# Reading a minibinder interface on a DUF3109 family protein

The starting design is a 69-residue minibinder that meets its target, a DUF3109 family protein from the Bacteroidota/Chlorobiota group, through two helices and a loop.

Target: MAQNYQIDSQLSEVRFICDLDKCKGACCTIYGDTGAPLLEEELELIAKNLDAAKEYLSERSLRYLDKYGFWMKDDLSGYATKCIRNQDCVLVYYEGDVAKCSLEKAYFQGKSDFRKPISCHLFPIRIRDNKIVYEEFHVCKPALELGEQEDLKVYQFLKEPIIRKFGDKFYDEMDSFFEKKLNK

Starting binder: QSLKSQLYLARERYGSDVYERAYNAAPQLGAEALAEVDDDDANVNIEILMDDDGRLAVRYEKRMIFVEV

The two are predicted to dock like this:
Amino acid sequence: MAQNYQIDSQLSEVRFICDLDKCKGACCTIYGDTGAPLLEEELELIAKNLDAAKEYLSERSLRYLDKYGFWMKDDLSGYATKCIRNQDCVLVYYEGDVAKCSLEKAYFQGKSDFRKPISCHLFPIRIRDNKIVYEEFHVCKPALELGEQEDLKVYQFLKEPIIRKFGDKFYDEMDSFFEKKLNK
Amino acid sequence: QSLKSQLYLARERYGSDVYERAYNAAPQLGAEALAEVDDDDANVNIEILMDDDGRLAVRYEKRMIFVEV
């Protein structure tokens, strides 16, 4: 019934706005052995929309996807997307030199009803042991700079994915709590 | 244990500066390792470990980059 999440105060302290022209979509190409964390229920949702996303993928990504699939078990998050040569998420495509999510592209083109993995939508916010935390990633330095410039807090920048995950009422309560701490 | 979880644990134990140094070392080894692999799509297994002398290292097989803690 009640939400049991604790909220990291950094969500209202860190300013953050993604600046894709500068970071080049680095969150989709973070070096590792897995791509983006996935919920178990997202596996079927992505599978249903995979053909639409494939329309935007390179021949290399399509070959990898056909050979290995899009997901794997992950010891940290349970499930994750696969990555190619320890970097690009298998579902990444490029517009110029900017990495972008092919699932999200298909969604905005009206070809899919799945936006993108919730972990990617919430990035850099993570859920750890029922705590909602800001996690620092050095690849996001441009986002910190733009966020400071515009004075936008990371929880405000990520309003849409927070509402998607937790609902409007949760967001309104969090926003009211943070605003009271700042203005009083 | 995956590289992601090993990096996460390194950040928890040693802080963000150690995480960044380990993170930056991994692609250096990975690029060398990937150049030796016939499979164009392969991922290589990079590990993070404490060596016998108590130093943190990023390792691929017998190759290591030590990380200042």

Helix 1 lies against target Tyr31, Asp33 and Glu135, and helix 2 against target Tyr31, His138 and Arg85. The acidic loop that follows reaches target Arg60, Tyr64 and Asn86. All structures here are modeled, so every effect on binding is a prediction rather than a measurement.

## 1. D41E/E47Q

Binder Asp41 forms a salt bridge with target Arg60 and packs against target Tyr64, while Glu47 has no stable contact. Predicted binding is improved, and this mutant becomes the baseline. Glu41 makes a backbone hydrogen bond to target Tyr64, and Gln47 stays off the interface. The longer acid may seat the loop differently, but neither mutation is tested alone.

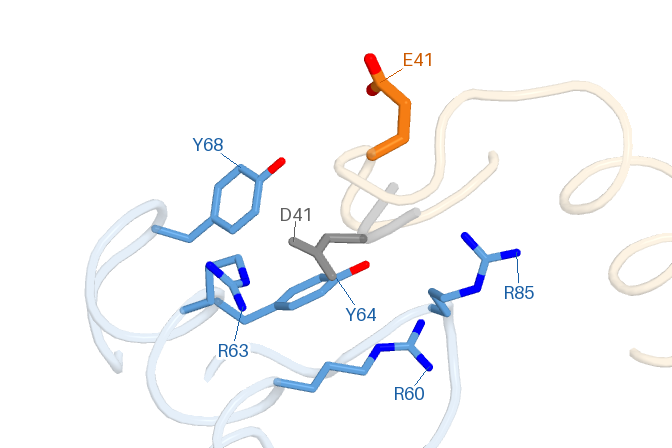
D41E near target Arg60, Arg63 and Tyr64, with the old side chain gray, the new one orange and target residues blue. Here and below, any dashes link polar atoms that lie close in one sampled model; the description keeps to bonds found in a majority of the models.

## 2. Y8R/D40P

Binder Tyr8 grazes target Arg128 and Glu135, and Asp40's backbone hydrogen-bonds to target Tyr68. Predicted affinity is lower. Pro40 bonds to target Arg85 instead, and Arg8 puts a positive charge beside target Arg128. Repulsion could contribute, though the two mutations are not separated.

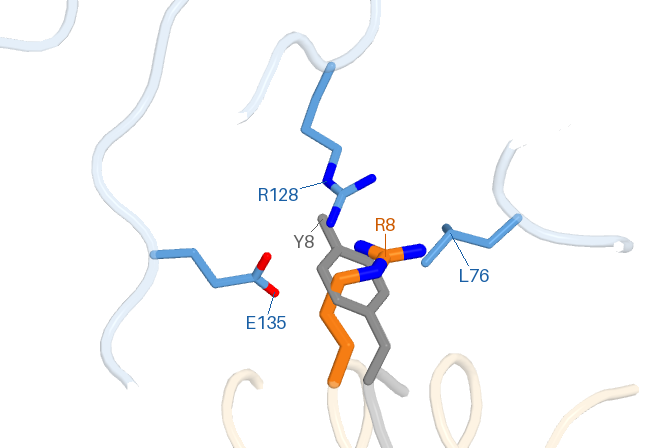
Y8R with target Leu76, Arg128 and Glu135.

## 3. A26N/A42M

Binder Ala26 packs against target Tyr31, and Ala42 shares a backbone hydrogen bond with target Arg85. Predicted binding is sharply reduced, and the model cannot place the binder reliably. Both replacements are larger, so crowding at either site is plausible.

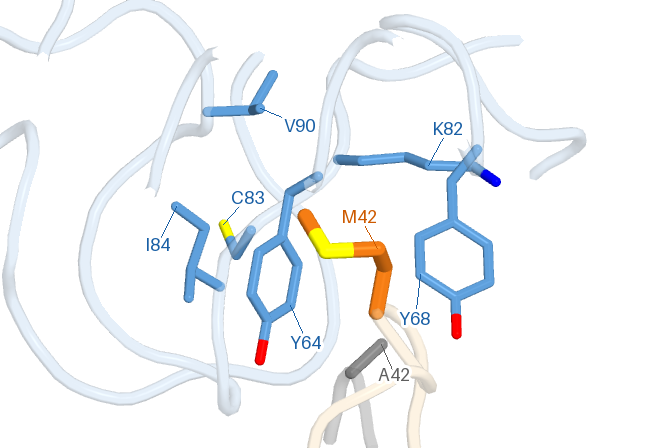
A42M with target Tyr64, Tyr68, Cys83 and Ile84.

## 4. E41Y

Binder Glu41 hydrogen-bonds through its backbone to target Tyr64. The predicted effect is strongly negative, with no dependable pose. Tyrosine removes an acid near target Arg60 and Arg63 and adds a bulky ring, either of which could unseat the loop.

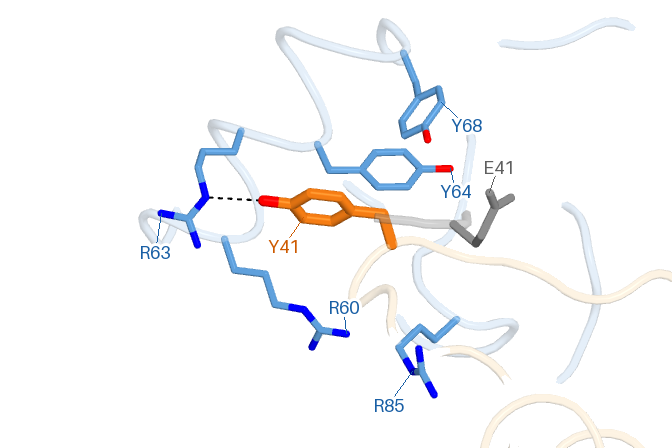
E41Y with target Arg60, Arg63 and Tyr64.

## 5. N24A/A42S

Binder Asn24 only brushes target His138, and Ala42 has its backbone bond to target Arg85. Predicted binding is essentially unchanged, so the baseline stays. Ala24 makes no lasting contact, and Ser42 lightly touches target Arg85 and Asn86. New backbone bonds from binder Asp39 and Asp40 may offset the lost one.

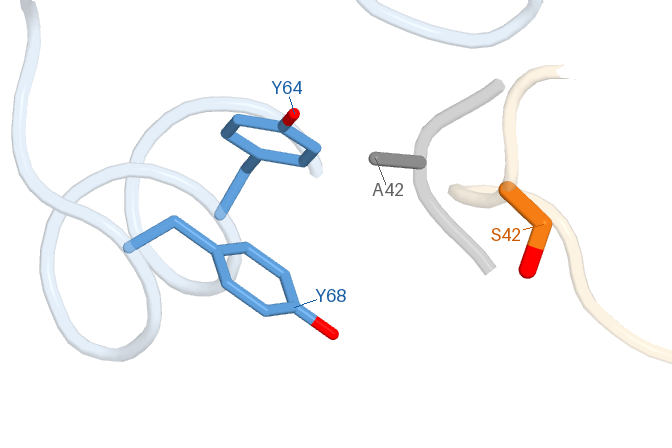
A42S with target Tyr64 and Tyr68.

## 6. E20Q/L34I

Binder Glu20 rests on target His138, while Leu34 packs against target Arg85 and bonds to it through the backbone. Predicted affinity is far lower, and no clear binding mode emerges. Both swaps look conservative, but one removes a charge and the other puts a beta-branched residue in a helix. Either could be responsible.

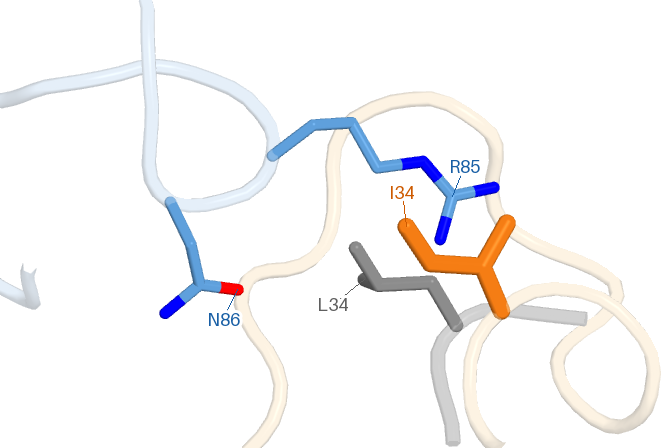
L34I with target Arg85 and Asn86.

## 7. L3R

Binder Leu3 packs on target Tyr31, and its backbone bonds to target Asp33. Predicted binding is much weaker, and the binder's placement becomes uncertain. A long, charged side chain probably cannot replace leucine's compact hydrophobic contact with the ring, even with an acid nearby.

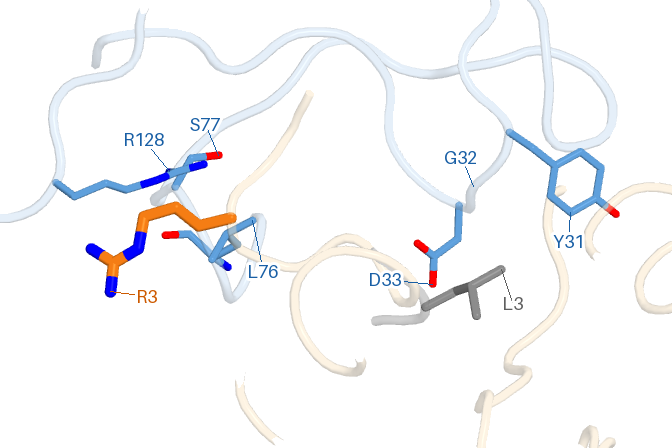
L3R overlaid on the baseline pose, with target Tyr31, Gly32 and Asp33.

## 8. E20Y

Binder Glu20, which lies against target His138, now changes alone. Predicted binding is greatly reduced, without a trustworthy pose. Both mutants that remove this acid fare badly, suggesting that its charge matters, although tyrosine's bulk could also hurt.

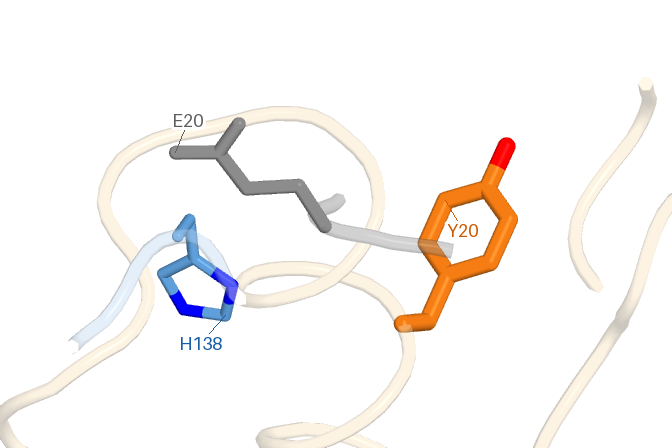
E20Y overlaid on the baseline pose, with target His138.

## 9. L34A/N43D

Binder Leu34 contacts target Arg85, and Asn43 hydrogen-bonds to the backbone of target Arg85 and Asn86. The predicted effect is heavily negative, and the model settles on no convincing complex. Alanine offers less packing surface, and aspartate cannot donate hydrogen bonds as asparagine's amide does. Either loss might explain it.

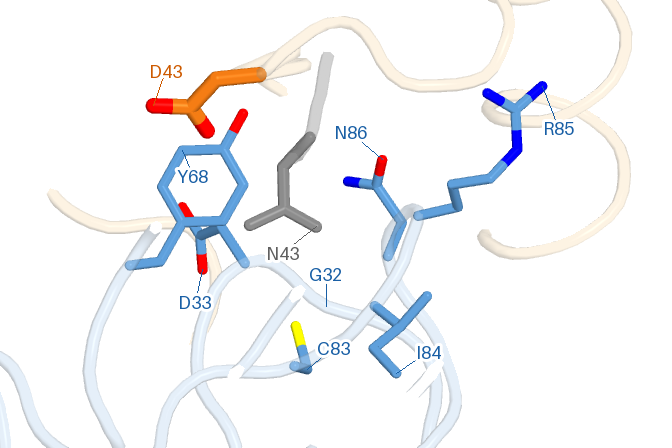
N43D overlaid on the baseline pose, with target Cys83, Arg85 and Asn86.

## 10. L34H

Binder Leu34 offers target Arg85 a nonpolar side chain and a backbone bond. Predicted binding is stronger, making this the new baseline. His34 still packs on target Arg85 and adds a hydrogen bond to target Asn86, while binder Glu41 and Asn43 gain contacts along target residues 83–85. The imidazole seems to suit this polar patch because it can both pack and hydrogen-bond.

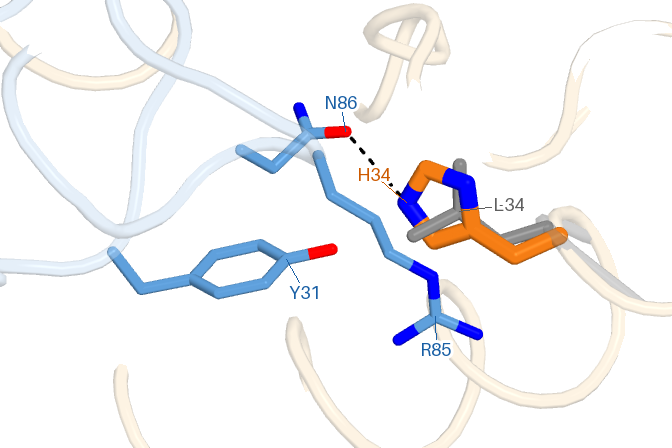
L34H with target Tyr31, Arg85 and Asn86.

## 11. R11L/D40P

Binder Arg11 forms a salt bridge with target Glu135 and bonds to the backbone of target Glu136. Asp40's backbone bonds to target Arg85. Predicted affinity is much lower, and no reliable pose remains. The pair removes a charge from both helix 1 and the loop, so this mutant alone cannot assign blame.

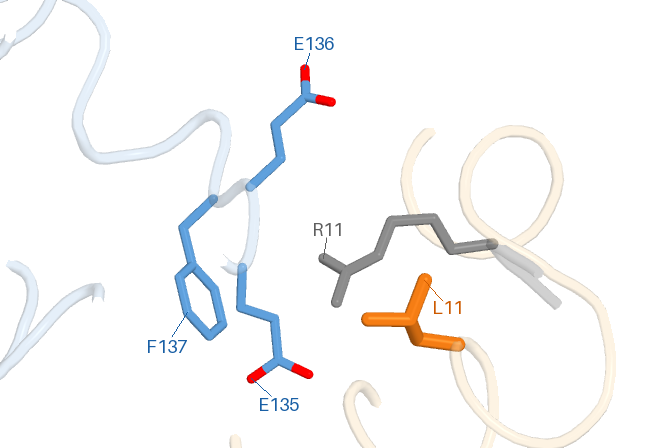
R11L overlaid on the baseline pose, with target Glu135, Glu136 and Phe137.

## 12. R11L/P27M

Binder Arg11 again starts from its bonds to target Glu135 and Glu136, and Pro27 packs on target Tyr31. The predicted effect is positive, and both mutations join the baseline. Leu11 has no persistent contact, Met27 keeps the packing on target Tyr31, and binder Leu3 and Lys4 gain contacts with target residues 32–34.

Methionine may fit the helix and the ring better than proline, although it is not tested alone. The Arg11 salt bridge is evidently dispensable in this combination.

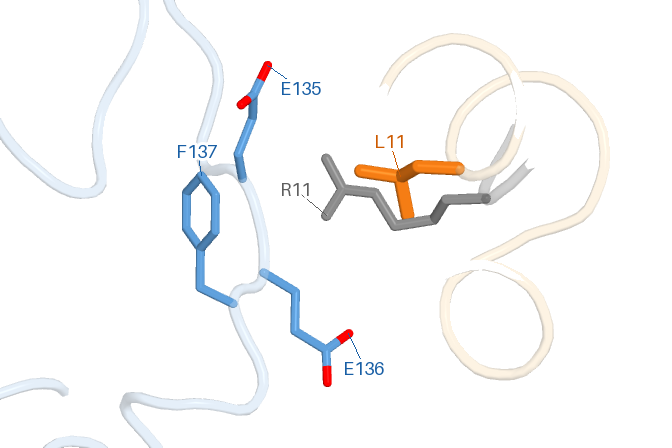
R11L with target Glu135, Glu136 and Phe137.

## 13. S16I/Y19Q

Binder Ser16 skims target Glu136, and Tyr19 makes slight contact with target Phe137 and His138. Predicted binding is weaker. Ile16 packs along target residues 136–138 and Gln19 on target Phe137, but binder Lys4 loses contacts with target residues 32–34. Gains on one side may come at the other's expense.

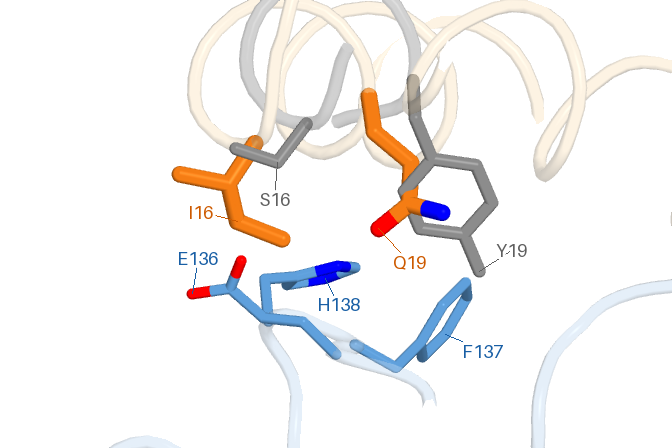
S16I/Y19Q with target Glu136, Phe137 and His138.

## 14. K4M/D40P

Binder Lys4 lies along target residues 32–35, bonding to the backbone of target Thr34 and Gly35. Asp40 contacts target Arg60 and pairs with target Arg63. Predicted affinity stays about level, and neither mutation is kept. Met4 retains only the contacts with target Gly32 and Asp33. Pro40 bonds to target Arg85, and binder Glu41 shifts its charge pairing to target Arg60, which may compensate.

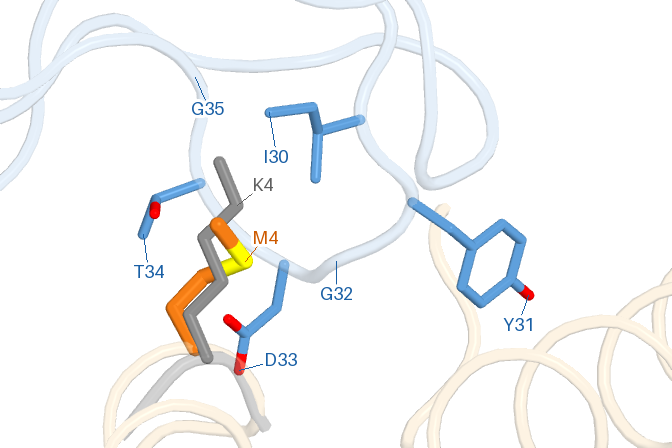
K4M with target Gly32, Asp33, Thr34 and Gly35.

## 15. L7Y/Y19Q

Binder Leu7 makes no consistent contact, and Tyr19 sits at the fringe of target Phe137 and His138. Predicted affinity is higher, so the pair enters the baseline. Tyr7 packs against target Ile30, Tyr31 and Phe137 and hydrogen-bonds to the backbone of target Tyr31. Gln19 touches target Phe137 and bonds to the backbone of target Glu136.

Tyr7 appears to bridge two target loops with its ring and hydroxyl. Y19Q also features in the weaker mutant 13, which points toward Tyr7 without isolating it.

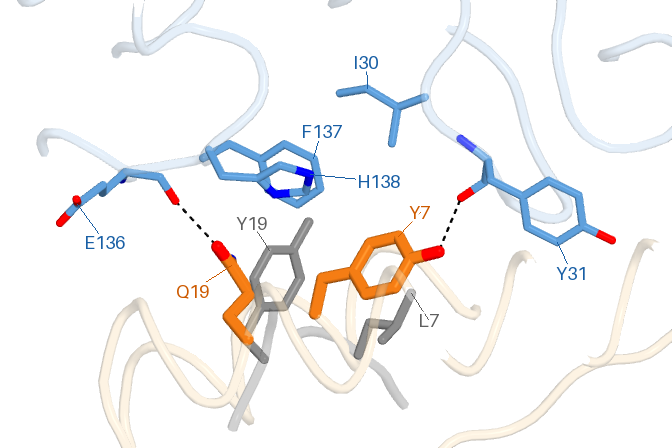
L7Y/Y19Q with target Ile30, Tyr31, Glu136 and Phe137.

## 16. Y8R/S16I

Binder Tyr8 now packs on target Arg128 and Glu135, while Ser16 only skims target Glu136. Predicted binding is roughly unchanged, and the baseline stands. Arg8 again sits near the like charge of target Arg128, and Ile16 covers target residues 136–138. Their effects may cancel, or both may be small.

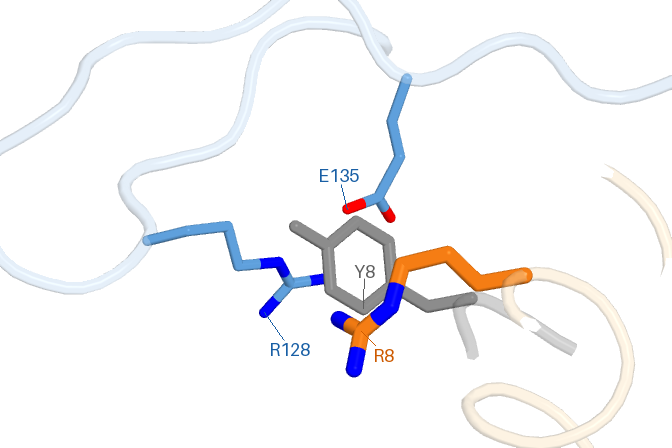
Y8R with target Arg128 and Glu135.

## 17. S16I/D40P

Binder Ser16 has its light contact with target Glu136, and Asp40's backbone bonds to target Arg60. The predicted effect is about neutral, so neither mutation carries forward. Ile16 packs as before, Pro40 bonds to target Arg85, and binder Glu41 pairs with target Arg60. The extra packing at position 16 again brings no net gain.

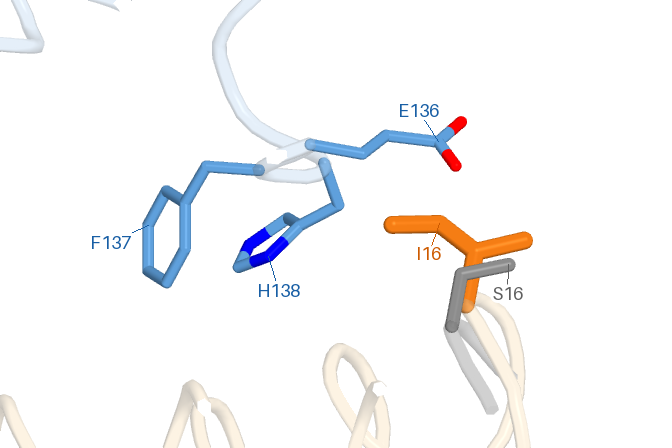
S16I with target Glu136, Phe137 and His138.

## 18. G30V

Binder Gly30 lies just within reach of target Tyr31. Predicted binding is far weaker. Val30 packs on target Tyr31 and Asn86, but binder Leu3 and His34 both lose their contacts with that tyrosine. The branched side chain probably wedges into space those interactions need.

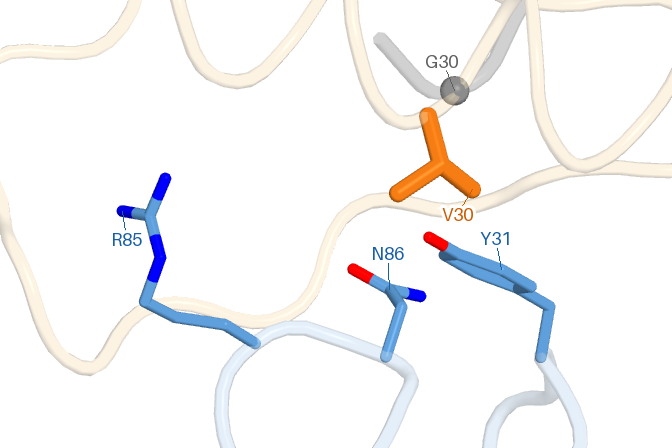
G30V with target Tyr31, Arg85 and Asn86.

## What the predictions favor

The best design is mutant 15, which carries L7Y/R11L/Y19Q/P27M/L34H/D41E/E47Q. Its predicted binding is far stronger than the starting design's, and its interface is modeled with confidence.

Final binder: QSLKSQYYLALERYGSDVQERAYNAAMQLGAEAHAEVDDDEANVNIQILMDDDGRLAVRYEKRMIFVEV

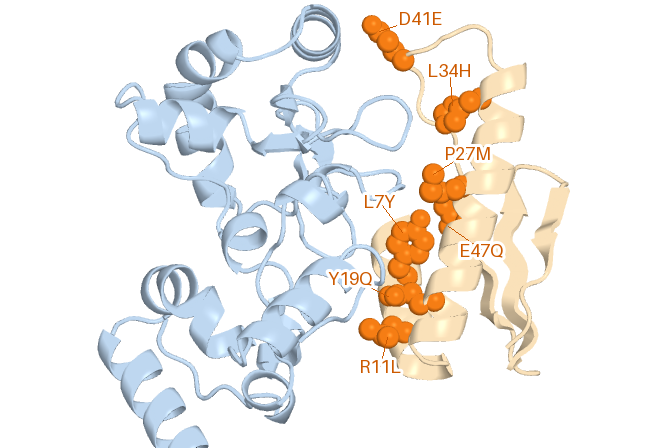
The final complex, with the target pale blue, the binder pale orange and side chains that differ from the start as orange spheres.

Target Tyr31 is the hub. The predictions favor surrounding it with hydrophobic and aromatic side chains, here binder Leu3, Tyr7, Tyr23 and Met27, while Gly30 leaves room.

On one flank, binder Gln19 and Glu20 meet target residues 136–138. On the other, target Arg85 and Asn86 suit residues that both pack and hydrogen-bond, such as binder His34 and Asn43. An acid at binder position 41 complements target Arg60 and Arg63.

The clearest things to avoid are arginine at binder position 3, valine at 30, and tyrosine at 20 or 41. Paired mutations also suggest caution with larger residues at 26 or 42 and aspartate at 43. Isoleucine at 16 and proline at 40 never appear in a mutant with improved predicted binding, and added contacts offer little when they displace existing ones.